# Designing a minibinder against the transcriptional activator of the cad operon

The target was the transcriptional activator of the cad operon from Vibrio ishigakensis.

Target sequence: MKNQKVQFRIDEWLFVPYEDKFILHGETIVIDNRLSKLFHFLCENPDIVFSRDELINEVWNGSILSDQVITQAIFELRKILKQHGNHPYGYIVTVPKRGYKLDATVERIIEPAKGLLRVSSKKKSSSNC

Starting minibinder: DEYYLKEIKKFNEQVLRNYFGEDVSPRLKELFEEAMEEMKPIILERIEKEKKENPGISPDMLLFIVEEKLLDKYWDILEKKIKEDKEKNQ

Here is the predicted structure of the unmutated complex.
């Protein structure tokens, strides 16, 4: 149907996957669509561990990606997150023998469709108890 | 080479703390250090291999590759030391 415009709040910043960007303290950081797709999938599945093969299949539909290509994607994504976030480990955590997970509290936000702006300057609340 | 060993040790420590939480016992920390000492020659050999196979690789990418490719081996060594420690302390 119509595309949902999902966003994710992670700590103090906002990830906007349909625009391939992060917003932190008013600053916009645009990222490669390839990295945006990876992070979007991880944000939909916080704290769940995925192997390299699972990430390739889920994020890029099993496209022919070498181990080096997924390694590069994780490297670049973690580097960006570490530069602009406060997580000591760069948010994308390696779990020995298993794969990768997003180590963050993620709030999923569905942006309402652009529509009517109803400006209601009606009543400020009177004092209440 | 001291730079890479230092950074890889920091990476392994971060992975350890994320896996076990902040309640890393003093004994587990000793086993972590012993496993890291065992890894040093393996890490140095891998660094030389990656430089040879990837001339001009950036230091950041080299570090990331070695960290990621050797983590499971480090973990195997650590698990072996934990098992051996339990057998000694029976």
């Amino acid at each position: 149907m119509k595309n949902q415009k999902v966003q994710f709040r992670i700590d103090e910043w906002l990830f906007v996957p349909y625009e391939d960007k992060f917003i932190l303290h008013g600053e916009t950081i645009v990222i490669d669509n390839r990295l945006s797709k990876l992070f979007h999938f991880l944000c939909e599945n916080p704290d769940i561990v995925f192997s390299r093969d699972e990430l390739i299949n889920e994020v890029w539909n099993g496209s022919i990606l070498s181990d080096q290509v997924i390694t590069q994607a994780i490297f670049e994504l973690r580097k960006i997150l570490k530069q602009h976030g406060n997580h000591p480990y760069g948010y994308i955590v390696t779990v020995p023998k298993r794969g990768y997970k997003l180590d963050a509290t993620v709030e999923r936000i569905i942006e309402p469709a652009k529509g009517l702006l109803r400006v209601s300057s009606k009543k400020k609340s009177s004092s209440n108890c | 080479d001291e730079y890479y060993l230092k950074e890889i040790k920091k990476f392994n420590e971060q992975v350890l703390r994320n896996y076990f939480g902040e309640d890393v016992s003093p004994r587990l920390k000793e086993l972590f250090e012993e496993a890291m000492e065992e890894m040093k020659p393996i890490i140095l050999e891998r660094i030389e291999k990656e430089k040879k196979e990837n001339p001009g690789i950036s230091p950041d990418m080299l570090l990331f590759i070695v960290e990621e490719k050797l983590l499971d081996k480090y973990w195997d060594i650590l698990e072996k030391k934990i098992k051996e420690d339990k057998e000694k302390n029976q």

Every structure and binding outcome here was computed, and none was measured.

## 1. Q14L/D60Y/E68G

In the starting binder, Gln14 rested on target Tyr89 and Asp60 on target Phe75. Binder Glu68 formed a salt bridge with target Arg78 and hydrogen bonds with Thr94 and Tyr100.

Predicted affinity was far lower, and the starting design remained the running best. The variant could not be placed reliably on the target. Glycine removed a polar anchor and may have destabilized helix 3, although any of the three mutations could have contributed.

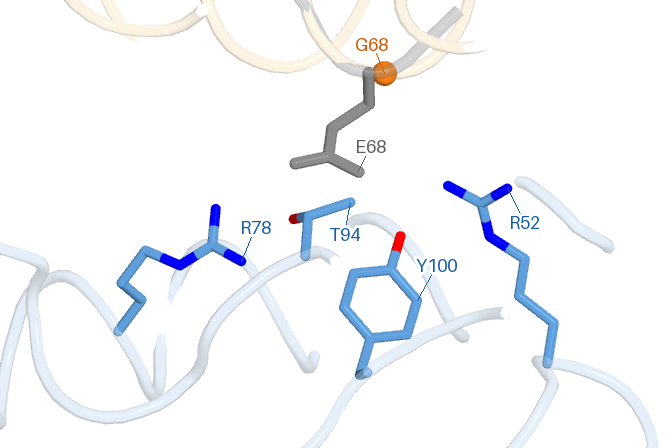
E68G overlaid on the earlier design's pose, with the old side chain gray, the new residue orange, and target Arg52, Arg78, Thr94 and Tyr100 blue. Each close-up shows one of several predicted models, with close polar atoms joined by dashes; the discussion ignores those that don't recur across predictions.

## 2. F11R/F64T

Binder Phe11 grazed target Thr94, while binder Phe64 lay against Thr71, Ile74 and Phe75 on a target helix.

The variant underperformed in silico and was dropped. Arg11 made no stable contact, Thr64 reached only Phe75, and binder Glu68 lost its bonds to target Arg78 and Thr94. Threonine was probably too small to cover this largely hydrophobic patch.

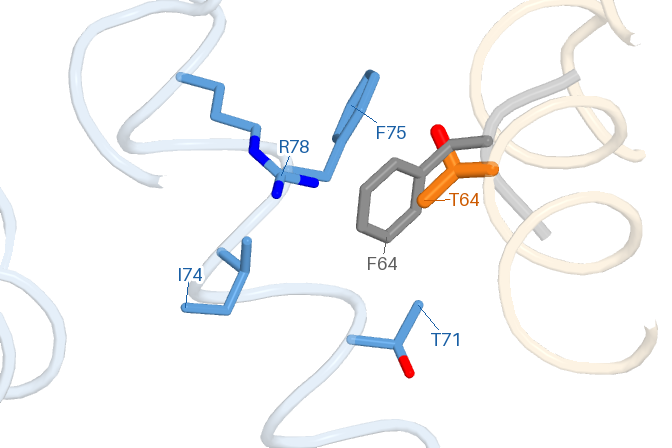
F64T beside target Thr71, Ile74, Phe75 and Arg78.

## 3. Y19H/M61F

Binder Tyr19 had no lasting contact with the target, and binder Met61 touched target Gln72 and Phe75.

This was a better predicted binder and became the running best. His19 stayed out of contact, whereas Phe61 kept both of methionine's partners and added target Thr71. Broader packing by the rigid ring is the likelier explanation, though it was not tested alone.

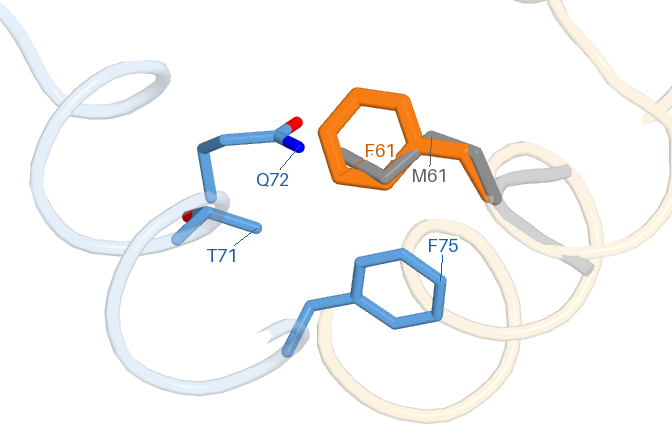
M61F with target Thr71, Gln72 and Phe75.

## 4. N18H/E68Q

Binder Asn18 only brushed target Tyr89 and Val93. Binder Glu68 was bonded to target Arg78, Thr94 and Tyr100.

Predicted affinity was higher, and both mutations were kept. His18 packed against Tyr89 and Val93, plausibly because its ring offered more surface. Binder Gln68 preserved the hydrogen bonds to Thr94 and Tyr100 without the Arg78 salt bridge, suggesting that the charge was dispensable.

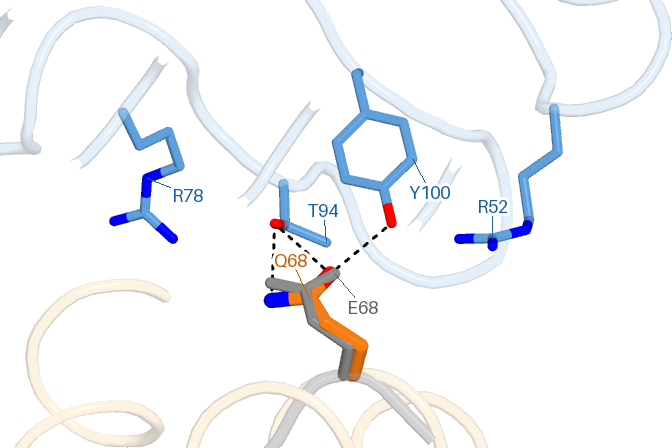
E68Q among target Arg52, Arg78, Thr94 and Tyr100.

## 5. P59D/I65L

On binder helix 3, Pro59 had no regular target partner, and Ile65 just reached target Thr71.

The pair outperformed the running best in silico and was carried forward. Leu65 settled against target Gln68 and Thr71, and binder Asn54 gained a hydrogen bond to that same glutamine. Leucine's branching may have suited this surface better. Asp59 made no steady contact but could have favored the start of the helix.

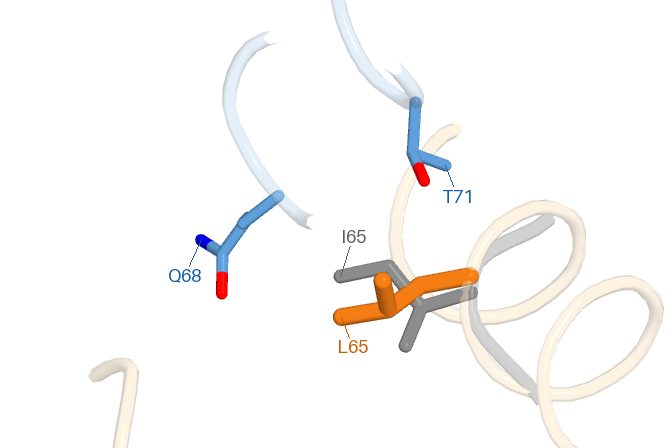
I65L next to target Gln68 and Thr71.

## 6. Q14E/H19T

Binder Gln14 now skimmed target Pro88 and Tyr89, while binder His19 remained off the interface.

Predicted affinity was essentially unchanged, so neither mutation was adopted. Glu14 formed a salt bridge with target Arg78 and leaned on Tyr89, and Thr19 found no partner. The cost of stripping water from the charges may have offset their attraction.

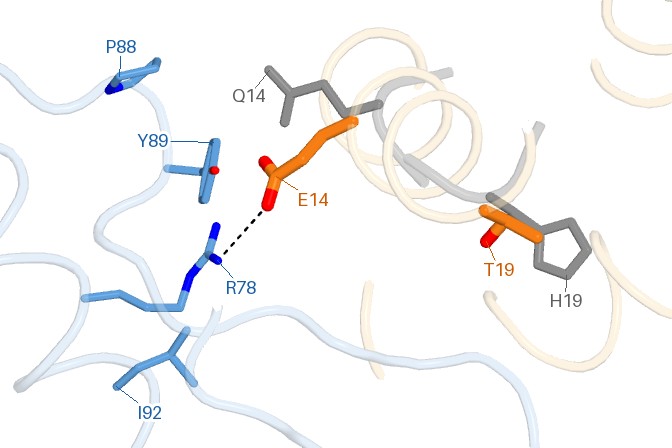
Q14E/H19T with target Arg78, Pro88, Tyr89 and Ile92.

## 7. E22P/K86R

Glu22, in a binder loop, hydrogen-bonded to target Tyr89. Binder Lys86 had no persistent target contact.

The variant performed about as well in silico, and the running best stood. Neither new residue engaged the target, so the lost hydrogen bond apparently mattered little.

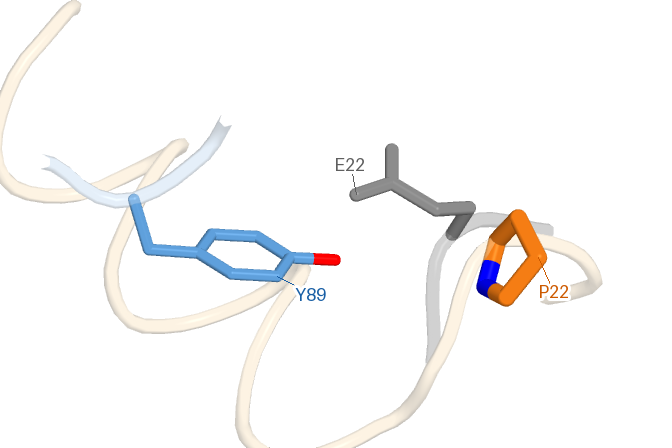
E22P near target Tyr89.

## 8. Q14V/D76Q

Binder Gln14 lightly touched target Pro88 and Tyr89, and binder Asp76 formed a salt bridge with target Lys97.

The result was a much poorer predicted binder and was discarded. Val14 packed on Tyr89 and binder Phe11 on target Thr94, but Gln76 scarcely reached Lys97, and binder Leu65 lost target Gln68. Removing the charge opposite Lys97 is a plausible cause, though valine, a weak helix former, may share the blame.

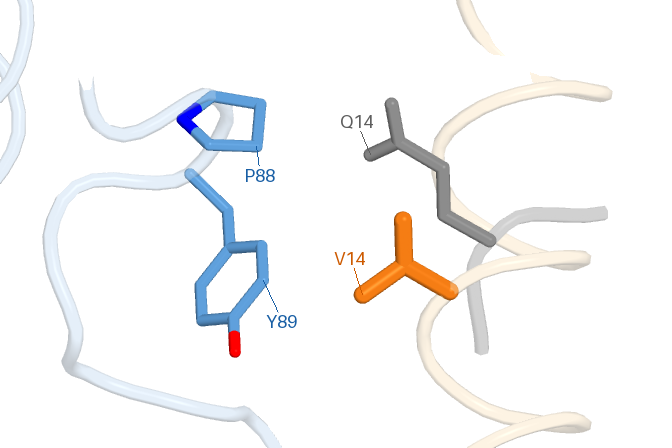
Q14V beside target Pro88 and Tyr89.

## 9. H18N/L65I

These mutations restored two starting residues. Binder His18 had been resting on target Tyr89, and binder Leu65 on target Gln68 and Thr71.

Predicted affinity was far lower, so histidine and leucine stayed. Asn18 made only glancing contact with target Tyr89 and Val93, and Ile65 held no steady contact. At least one of the replaced side chains evidently mattered, probably through its packing.

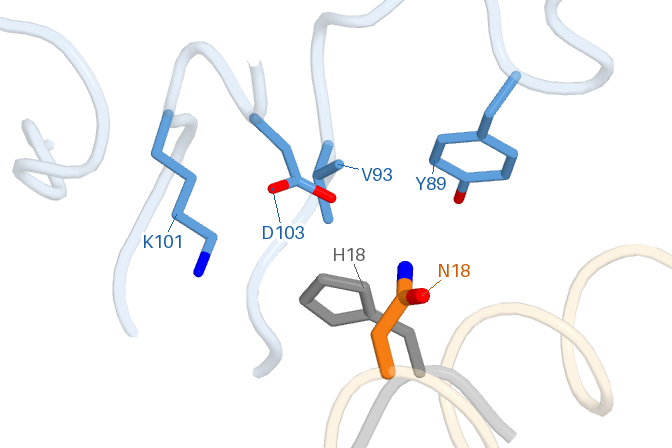
H18N with target Tyr89, Val93, Lys101 and Asp103.

## 10. F11H/D72E

Binder Phe11 brushed target Thr94. Binder Asp72 lay against target Lys97 and hydrogen-bonded to its backbone.

The pair was expected to reduce affinity and was not kept. His11 had no stable partner. Glu72 still touched Lys97 but lost the backbone bond, perhaps because it was too long for that geometry. A new salt bridge from binder Glu79 to Lys97 did not compensate.

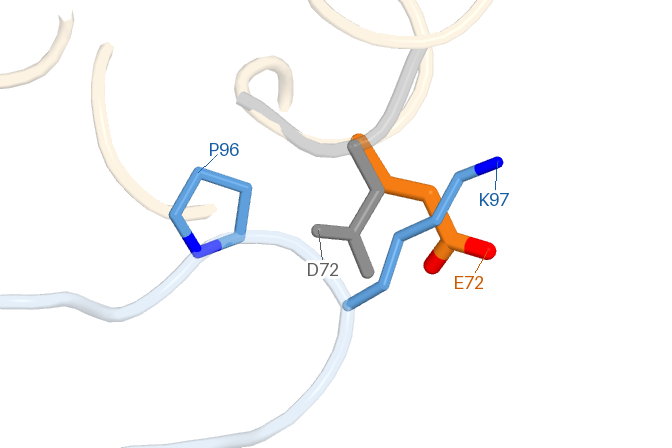
D72E beside target Pro96 and Lys97.

## 11. F11L/D23N/L63V

Binder Phe11 had only its marginal contact with target Thr94, and binder Asp23 and Leu63 had no consistent target partners.

This variant outperformed the running best in silico and replaced it. Leu11 grazed target Arg78, Asn23 and Val63 stayed off the interface, and binder Gln14 gained a hydrogen bond to Arg78. The smaller leucine may have made room for that bond, but the contacts do not show which mutation helped.

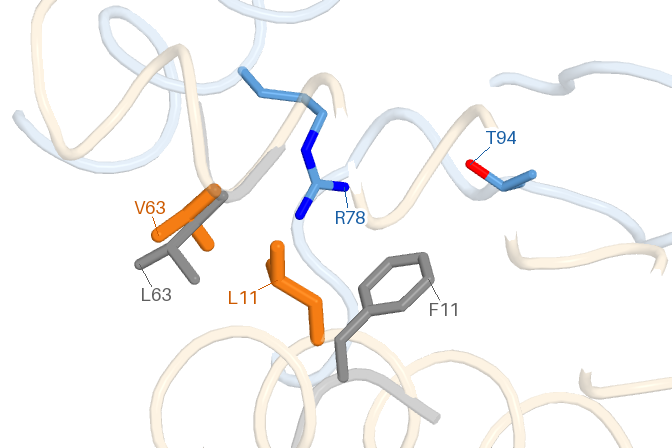
F11L/L63V with target Arg78 and Thr94.

## 12. V15Y/F61N

Binder Val15 sat on target Pro96, and binder Phe61 spanned target Gln68, Thr71, Gln72 and Phe75.

The variant underperformed severely in silico and was rejected. No dependable bound arrangement emerged. Tyrosine may have crowded Pro96, asparagine may have given up the ring's broad packing, or both.

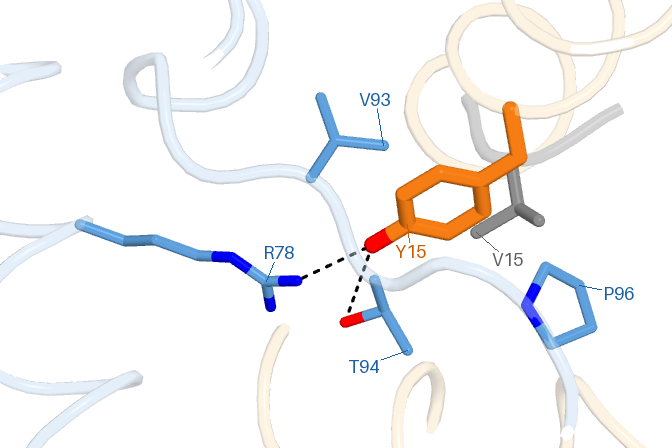
V15Y with target Arg78, Val93, Thr94 and Pro96.

## 13. D60I/L71Y

Binder Asp60 touched target Phe75 and formed a salt bridge with target Lys79. Binder Leu71 nestled against target Thr94 and Pro96.

Together the mutations were expected to reduce affinity greatly, and the running best held. Ile60 kept Phe75 but lost the salt bridge, Tyr71 retained only Pro96, and binder Gln14 lost its bond to target Arg78. The bulky tyrosine may have fitted poorly, with the missing charge possibly adding to the cost.

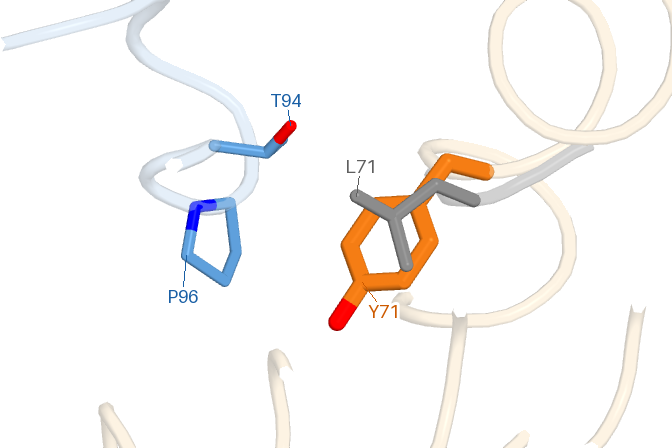
L71Y next to target Thr94 and Pro96.

## 14. Q14E/M36F

Binder Gln14 hydrogen-bonded to target Arg78 and rested on target Tyr89. Met36, in binder helix 2, lay outside the interface.

Predicted affinity hardly moved, and the variant was set aside. Glu14 formed salt bridges with target Arg78 and Lys82, while Phe36 found no partner. Binder His18 traded target Tyr89 for target Asp103, so gains and losses may have balanced.

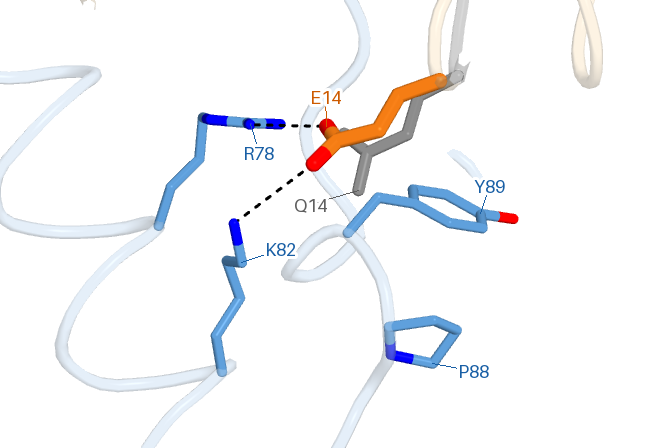
Q14E among target Arg78, Lys82, Pro88 and Tyr89.

## 15. Q14E/E53K/S58D

Binder Gln14 again began in contact with target Arg78 and Tyr89. Binder Glu53 and Ser58 had no steady hold on the target.

This was a comparable predicted binder and did not displace the running best. Glu14 paired with Arg78, Asp58 skimmed target Phe75, and Lys53 remained unengaged. Binder His18 gained a hydrogen bond to target Asp103, perhaps offset by lost bonds from binder Asn54 and Asp60 to target Gln68 and Lys79, respectively.

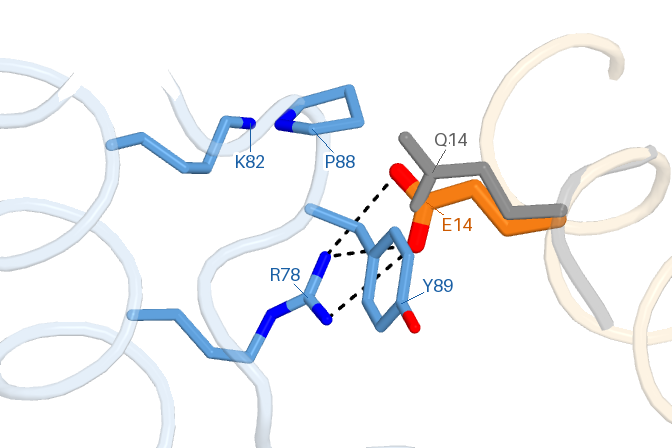
Q14E near target Arg78, Lys82, Pro88 and Tyr89.

## 16. Q14E/K73Q

Binder Gln14, the partner of target Arg78 and Tyr89, was mutated along with binder Lys73, which had no stable target contact.

The variant roughly matched the running best in silico and was not adopted. Glu14 bridged to target Arg78 and Lys82, binder His18 bonded to target Asp103, and Gln73 stayed out of contact. Salt bridges from position 14 seemed to offer no net advantage over glutamine.

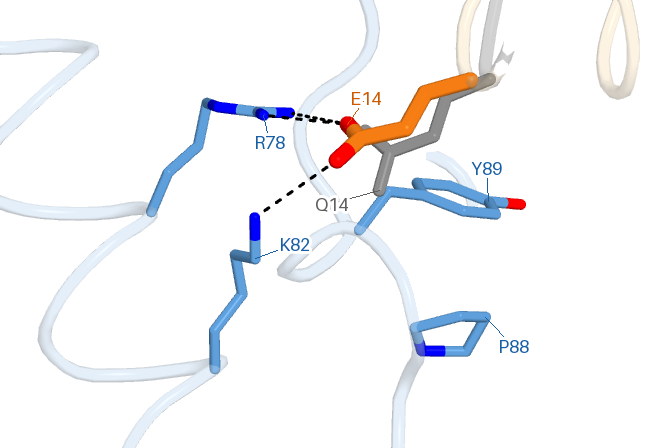
Q14E with target Arg78, Lys82, Pro88 and Tyr89.

## What the target wants from a binder

Variant 11 was the overall best and a far better predicted binder than the start. It carried F11L/N18H/Y19H/D23N/P59D/M61F/L63V/I65L/E68Q.

Final sequence: DEYYLKEIKKLNEQVLRHHFGENVSPRLKELFEEAMEEMKPIILERIEKEKKENPGISDDFLVFLVEQKLLDKYWDILEKKIKEDKEKNQ

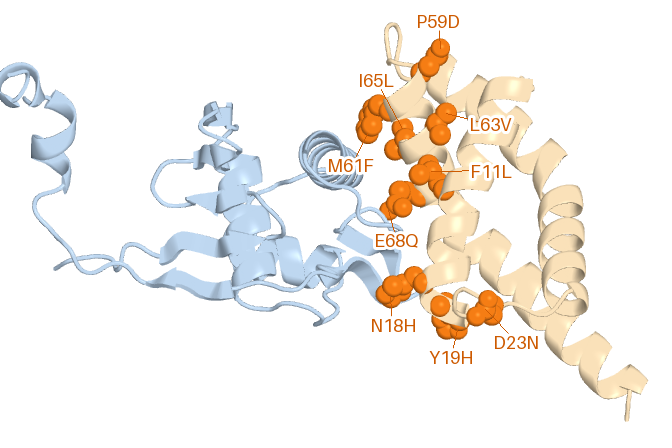
The final complex, with the target pale blue, the binder pale orange, and side chains that differ from the start as orange spheres.

Because mutations came in groups, the preferences at single positions are inferences. The predictions favored an interface carried mainly by binder helix 3. Its aromatic Phe61 and Phe64 and aliphatic Leu65 covered the target helix around Thr71 and Phe75. Binder position 68 suited a hydrogen-bonding side chain for target Thr94 and Tyr100, and neutral glutamine sufficed. Hydrophobic binder residues Val15, Leu71 and Trp75 surrounded target Pro96, while the ring of binder His18 met target Tyr89 and Val93.

Short acidic side chains were favored opposite the target's lysines: binder Asp60 for Lys79, and binder Asp72 and Asp76 for the backbone and charge of Lys97. Binder position 14 accepted glutamine or glutamate opposite target Arg78, with no predicted gain from added salt bridges.

The predictions disfavored binders with small polar residues at 61 or 64, glycine at 68, bulky tyrosine at 15 or 71, a longer acid at 72, or no charge at 60 or 76.